# Mutations in a minibinder against a baseplate J/gp47 family protein

The target was a baseplate J/gp47 family protein from Enterobacteriaceae.

Target sequence: SREPMIDYLGELVGVYRLAAQPATTTLQFSVDEALTIDVLIPAGTRVSASDSVIFATDTDVVLKAGLLLVNVTSTCTEPGTAGNGWQPAQVSQLLDEIDNVNLLVSNLMASSGGSEQE

Starting binder sequence: DDDELVEFTLSEFNLANDNESVSPEEQRKIREVVLKLAGADPDGGGEKSLRVSRKTRRFLRFLLQSMAYANSQGEEFTDDSMYEVYRVFFSNQ

The two are predicted to dock like this:
């Protein structure tokens, strides 16, 4: 090959600069009634907009006892534009179970920021 | 049960605003619109608690949070945005 060291280090960095970007949105997790326990919602919790469009939460968040809601940013699992344009409440099907808690989820804002690879 | 009637009080608007500043006039307008959508009787003695379905309470809580979030971003939450959220909440039945 012409530049094997560049393939290993430099070209990988260049490829990431041109790579497709996934859409993002902020999700709100909530309960109908305040709980008496804290509930951990781990990073990577999956919420779908459709069969093919899924957002995963970016960080761990805790729904504290006594509170009704917590917000967390999320990122579409698929890069590109498929995750754009989902209006508030359209990202709402929780795919991962949090045992013993009936969690509801919805996005607060239209999803955006996804782009295709050039 | 989503059809079960539950209490919803106007003071719940203030719970959603703990971390965000919404002017008293905006809060009043939001309350007026929410009462109209919930079918509440505004002549029933002012700011009383309402009996609404559990599904309606979820919608009203989410709507309040979306309005407060838009205000925190310097954006106006329009009547058209409100109807789009309503359609999403109630069309997935």
């Amino acid at each position: 090959s012409r530049e094997p060291m560049i393939d290993y280090l430099g070209e990988l960095v260049g490829v990431y600069r041109l790579a497709a970007q996934p859409a993002t949105t902020t999700l709100q997790f909530s309960v109908d009634e305040a709980l008496t326990i804290d509930v951990l919602i781990p990073a990577g919790t999956r919420v779908s907009a459709s069969d093919s469009v899924i957002f995963a939460t970016d960080t761990d968040v805790v729904l504290k006892a006594g509170l009704l809601l917590v917000n967390v940013t999320s990122t579409c699992t698929e890069p590109g534009t498929a995750g754009n344009g989902w209006q508030p409440a359209q990202v709402s099907q929780l795919l991962d179970e949090i045992d013993n808690v009936n969690l509801l989820v919805s996005n607060l804002m239209a999803s955006s920021g996804g782009s295709e690879q050039e | 049960d989503d059809d079960e009637l539950v209490e919803f009080t106007l003071s719940e608007f203030n719970l959603a605003n703990d971390n965000e500043s919404v002017s008293p006039e905006e809060q009043r307008k939001i309350r007026e619109v929410v009462l109209k959508l919930a079918g509440a009787d505004p002549d029933g003695g002012g700011e009383k608690s309402l009996r609404v379905s559990r599904k309606t309470r979820r919608f009203l809580r989410f709507l309040l949070q979306s309005m407060a979030y838009a205000n925190s971003q310097g954006e106006e939450f329009t009547d058209d945005s409100m109807y789009e959220v309503y359609r999403v909440f109630f069309s997935n039945q």

All structures and effects described here came from computation, and none was measured experimentally.

## The binder loop near target L69, and helix 3

In round 1, the binder loop mutation N14→P was predicted to improve binding, and this design became the incumbent, on which the next mutation was made. N14 had no stable contact, and proline only grazed target L69, but neighbouring F13 gained packing against target L68. Proline restricts the backbone and may have held the loop in a useful shape.

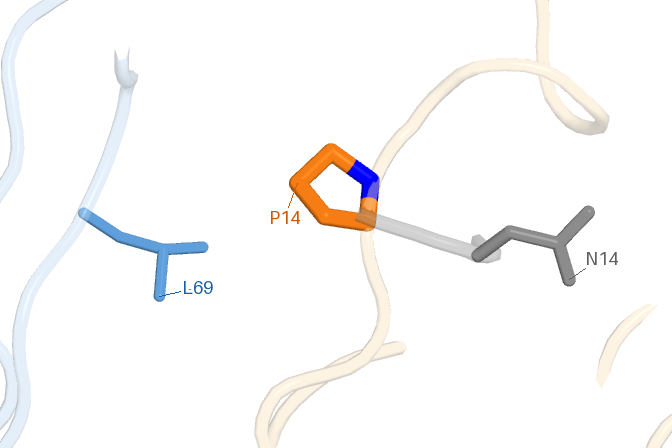
N14→P near target L69, with the old binder overlaid on the new pose, the old side chain gray, the new one orange and the target residue blue. Each close-up shows one of several predicted models, with close polar atoms joined by dashes; the discussion ignores those that don't recur across predictions.

V88→N, in helix 3, was predicted to improve binding in round 2 and was kept. Valine had packed against target A89, whereas asparagine hydrogen-bonded to the backbone of target P88 and packed against target Q90. Binder N92 also gained a bond to the target A89 backbone, although binder Y69 lost contact with target T26. Exposed backbone in this target loop appeared to reward a polar partner.

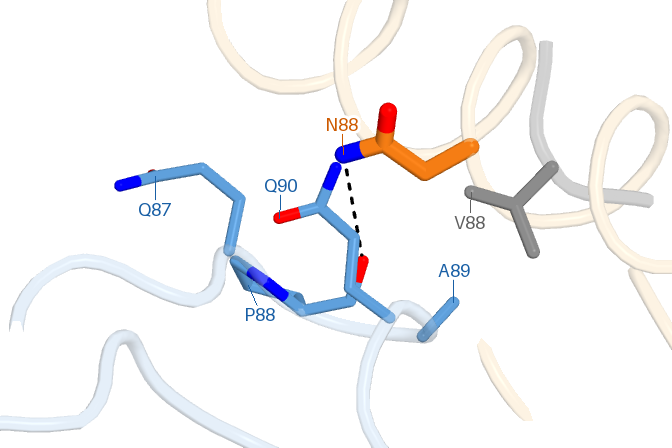
V88→N beside target Q87, P88, A89 and Q90.

Round 3 changed the same position again, and N88→H, predicted to improve binding further, gave the new incumbent. Histidine moved the backbone hydrogen bond to target A89 and also packed against that residue, a combination that may suit its flat, polar ring. Elsewhere, binder Y69 regained its bond to target T26 and binder D18 bonded to target N71, while binder F89 and N92 lost their contacts with target A89.

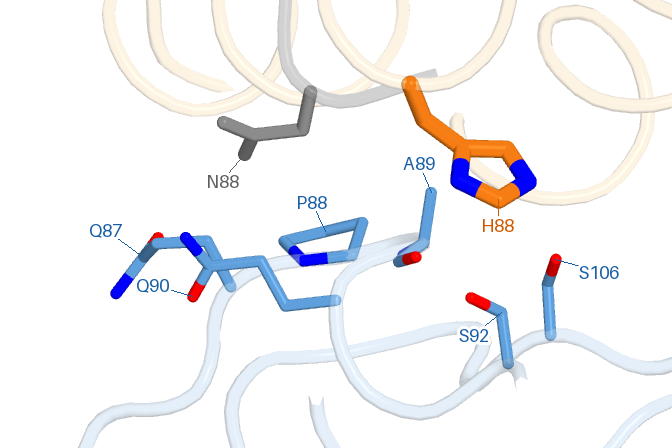
N88→H with target Q87–Q90, S92 and S106.

## Helix 2 and the loop near target N71

The round 4 mutation, R58→T in helix 2, was predicted to impair binding and was discarded. Arginine had formed a salt bridge with target D32 and packed against target L104. The short, neutral threonine hardly reached either. Binder R57 and R61 took up salt bridges with D32, but apparently did not make up the loss.

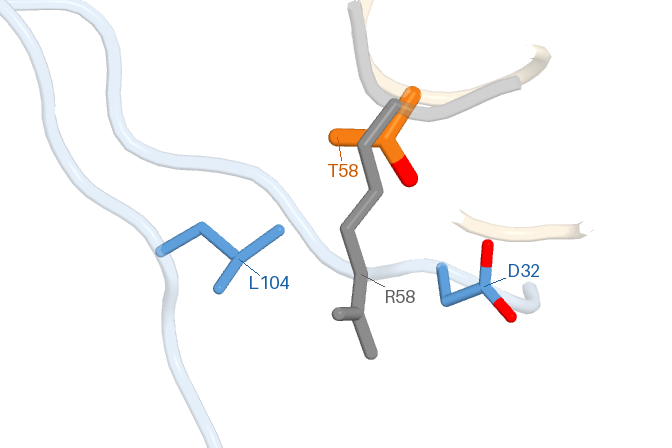
R58→T beside target D32 and L104.

For F62→S in round 5, the prediction was greatly impaired binding, so F62 stayed. Its ring, on helix 2, had lain across target P88, A89, S106, N107 and L108, whereas serine only brushed S106. Binder S66 also lost its hydrogen bond to the target L108 backbone. Removing the ring probably left a central patch unfilled.

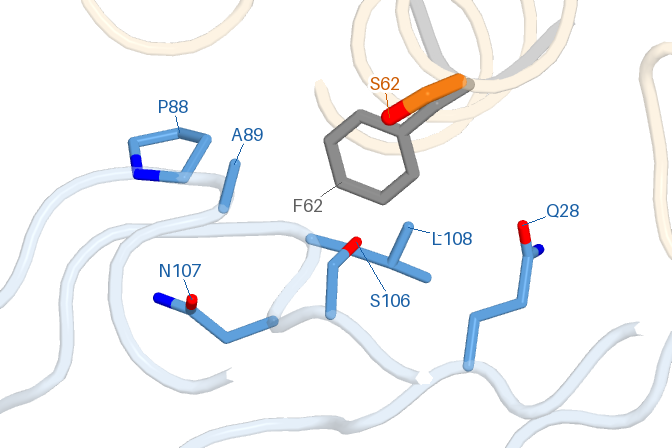
F62→S with target Q28, P88, A89 and S106–L108.

Round 6 tested the loop mutation A16→E, which was predicted to leave binding about the same and was not adopted. Alanine had only skimmed target L69 and N71, and glutamate found no lasting partner. The bond from binder D18 to target N71 and the salt bridge from binder R54 to target D32 both disappeared, suggesting that neither mattered much.

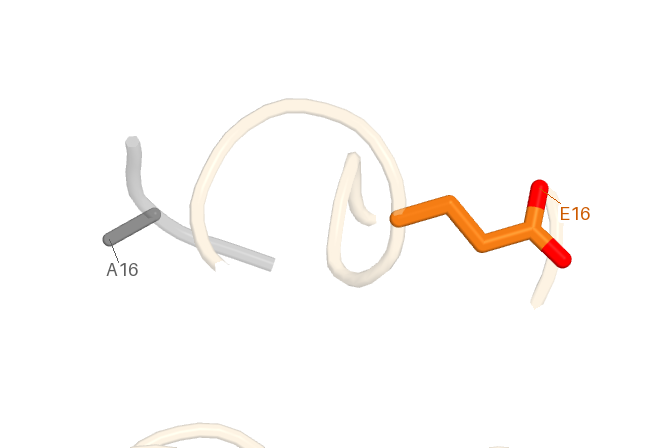
A16→E with the old binder overlaid on the new pose and no target residue near enough to draw.

R57→Y was predicted to impair binding severely in round 7, and the incumbent stood. This helix 2 arginine had paired with target E33, and the uncharged tyrosine made no stable contact. Binder R54 also lost its salt bridge to E33, and the backbone bond of binder R61 shifted from target D32 to V31. The acidic target loop seemed to need a positive charge here.

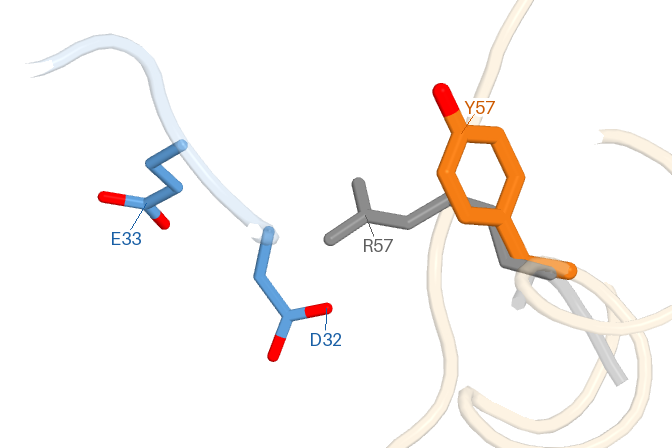
R57→Y beside target D32 and E33.

## Contacts around target A89 and M109

In round 8, H88→I was predicted to impair binding greatly and was rejected. Isoleucine packed against target A89 and Q90 but could not reproduce the hydrogen bond from histidine to the A89 backbone. Binder Q73 and E75 also came away from target M109. As with the original valine, nonpolar packing alone appeared to serve this site less well.

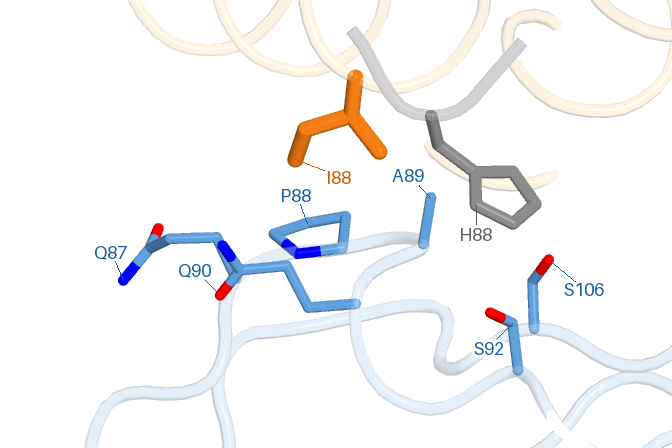
H88→I with target Q87–Q90, S92 and S106.

With E75→Q, in the loop after helix 2, round 9 left predicted binding essentially unchanged, and the incumbent was retained. Glutamate had packed against target M109, which glutamine touched only lightly. Neither the charge nor the closeness of that contact appeared important.

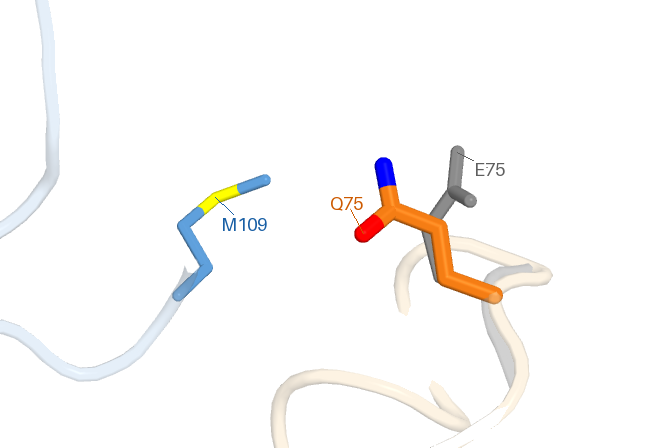
E75→Q beside target M109.

## Along helix 2

Round 10 introduced R58→I, which was predicted to impair binding severely and was dropped. Isoleucine preserved the packing against target L104 but lost the salt bridge to target D32, which binder R57 and R61 again took up. Both replacements at 58 thus pointed to a need for the long, charged arginine. The contacts did not explain why isoleucine fared worse than threonine.

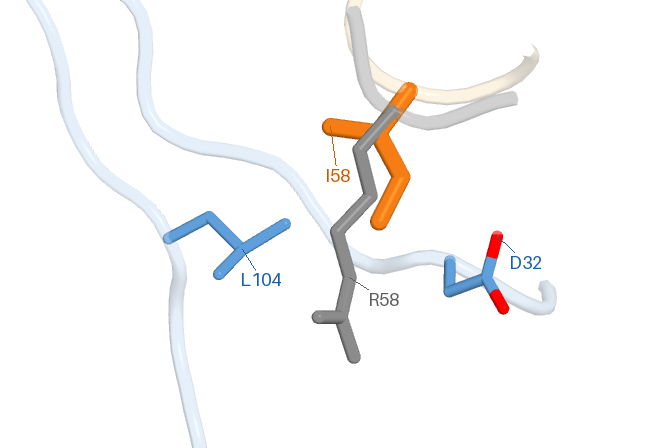
R58→I beside target D32 and L104.

A large impairment of binding was predicted for R61→H in round 11, so arginine remained. It had hydrogen-bonded to the backbone of target D32, which the shorter histidine may have been unable to reach. The mutant could not be placed reliably on the target, so its contacts were unknown.

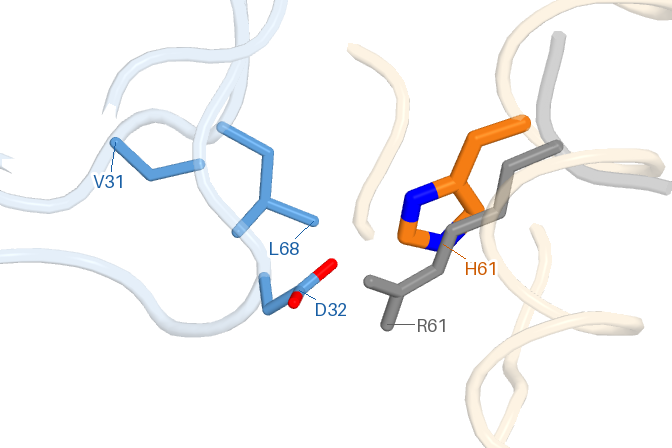
R61→H with target V31, D32 and L68.

Y69→L, in round 12, was also predicted to impair binding greatly and was not kept. Tyrosine had hydrogen-bonded to target T26 and packed against target T26, L108 and M109. Leucine lacks both the hydroxyl and the broad ring, but the modelled pose was too uncertain to show which loss mattered.

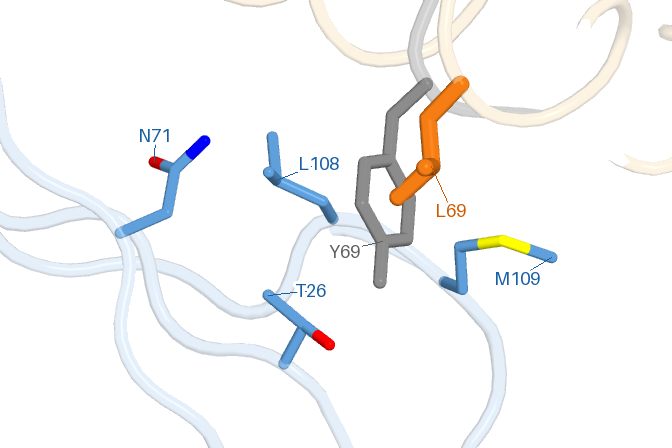
Y69→L with target T26, N71, L108 and M109.

In round 13, Q65→F was predicted to impair binding strongly, leaving the incumbent in place. Glutamine had packed against target Q28 and L69, and phenylalanine kept only the L69 contact. A bulky, rigid ring may have fitted this partly polar strand surface poorly.

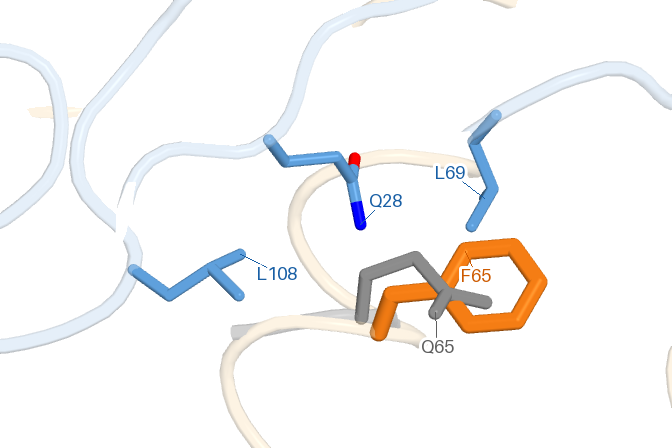
Q65→F with target Q28, L69 and L108.

Round 14 tried Q65→D, which was likewise predicted to impair binding greatly and was discarded. Aspartate hydrogen-bonded to target Q28 and N71 and packed against target L108, but gave up the original packing on Q28 and L69. Binder Q73 also lost target M109. New hydrogen bonds did not ensure a gain, and both replacements suggested that the site suited the length and flexibility of neutral glutamine.

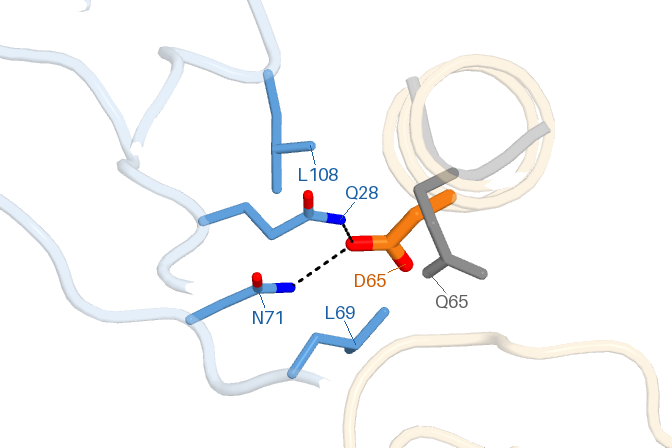
Q65→D with target Q28, L69, N71 and L108.

## Helix 3 and the loop before it

E84→L, in helix 3, was predicted to have little effect on binding in round 15 and was not carried forward. Leucine kept the packing against target Q87 but lost the hydrogen bond from glutamate to target Q90, which therefore seemed dispensable.

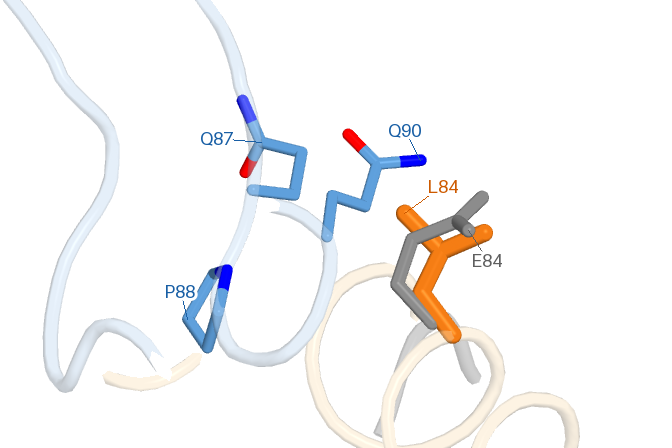
E84→L beside target Q87, P88 and Q90.

The round 16 mutation, H88→Y, was predicted to impair binding, and histidine stayed. Tyrosine packed against target A89 and Q90 without bonding to the backbone. An aromatic ring was apparently not enough, perhaps because the hydroxyl sat too far out to replace the ring nitrogen of histidine.

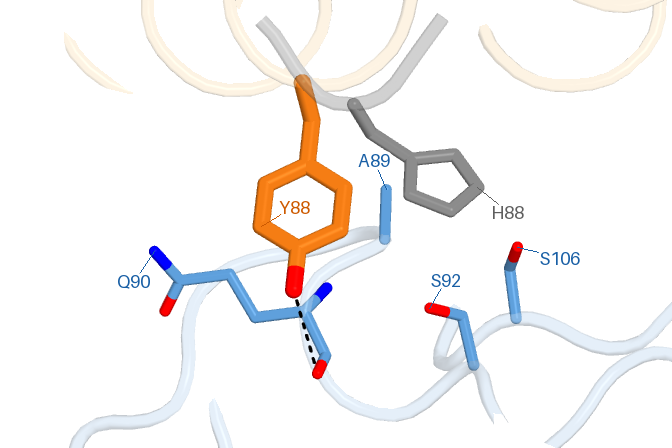
H88→Y with target A89, Q90, S92 and S106.

In round 17, the loop mutation F77→Y was predicted to improve binding and became the incumbent. Phenylalanine had only grazed target P88, whereas tyrosine packed against it. Aromatic rings often stack well on proline, and the closer fit probably accounted for the gain, since the added hydroxyl showed no hydrogen bond to the target.

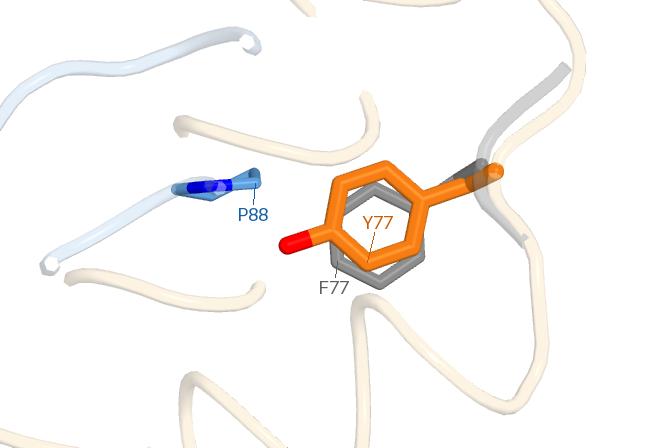
F77→Y beside target P88.

Round 18 applied H88→N to this new incumbent, where it was predicted to impair binding and was rejected. Asparagine bonded to the backbone of target P88 instead of A89, and packed against target A89 and Q90. Binder F89 and N92 regained contacts with target A89, but binder Y69 lost target T26 and L108. Consistent with rounds 2 and 3, asparagine seemed to gain local contacts at the expense of those made by Y69.

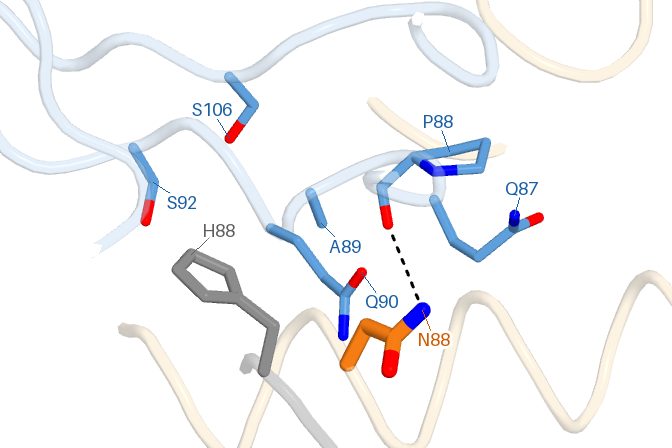
H88→N with target Q87–Q90, S92 and S106.

## What the target wants from a binder

The best design came from round 17 and carried N14→P, F77→Y and V88→H. It was predicted to bind far better than the starting design, and its interface was modelled with confidence.

Final binder sequence: DDDELVEFTLSEFPLANDNESVSPEEQRKIREVVLKLAGADPDGGGEKSLRVSRKTRRFLRFLLQSMAYANSQGEEYTDDSMYEVYRHFFSNQ

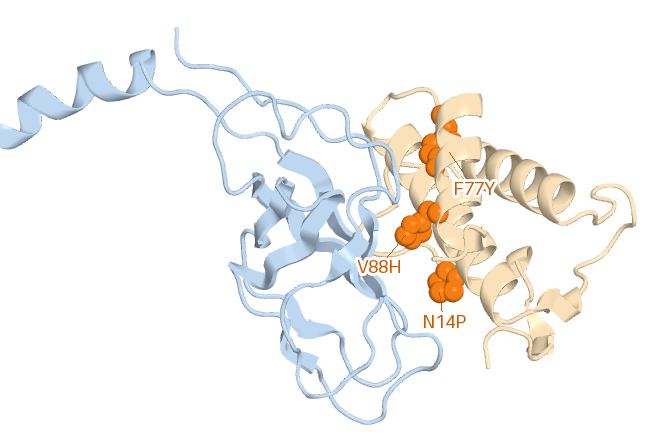
The final complex, with the target pale blue, the binder pale orange and side chains that differ from the start as orange spheres.

The predictions favored an interface carried by helix 2, with arginines at binder 57, 58 and 61 facing the side chains and backbone of target D32 and E33. They favored a broad ring at binder 62 over target A89 and S106–L108, glutamine at 65 against target Q28 and L69, and tyrosine at 69 against target T26, L108 and M109.

Around that core, the preferred binder residues were histidine at 88, bonding to the target A89 backbone, tyrosine at 77, resting on target P88, and proline at 14, beside the contact of binder F13 with target L68. Binder positions 16, 75 and 84 tolerated the substitutions tried.

The predictions argued against replacing the arginines at 57, 58 and 61, shrinking the aromatic residues at 62 and 69, or placing a bulky ring or short acid at 65. At 88, they disfavored giving up histidine, particularly for a branched, nonpolar side chain unable to bond to the target backbone.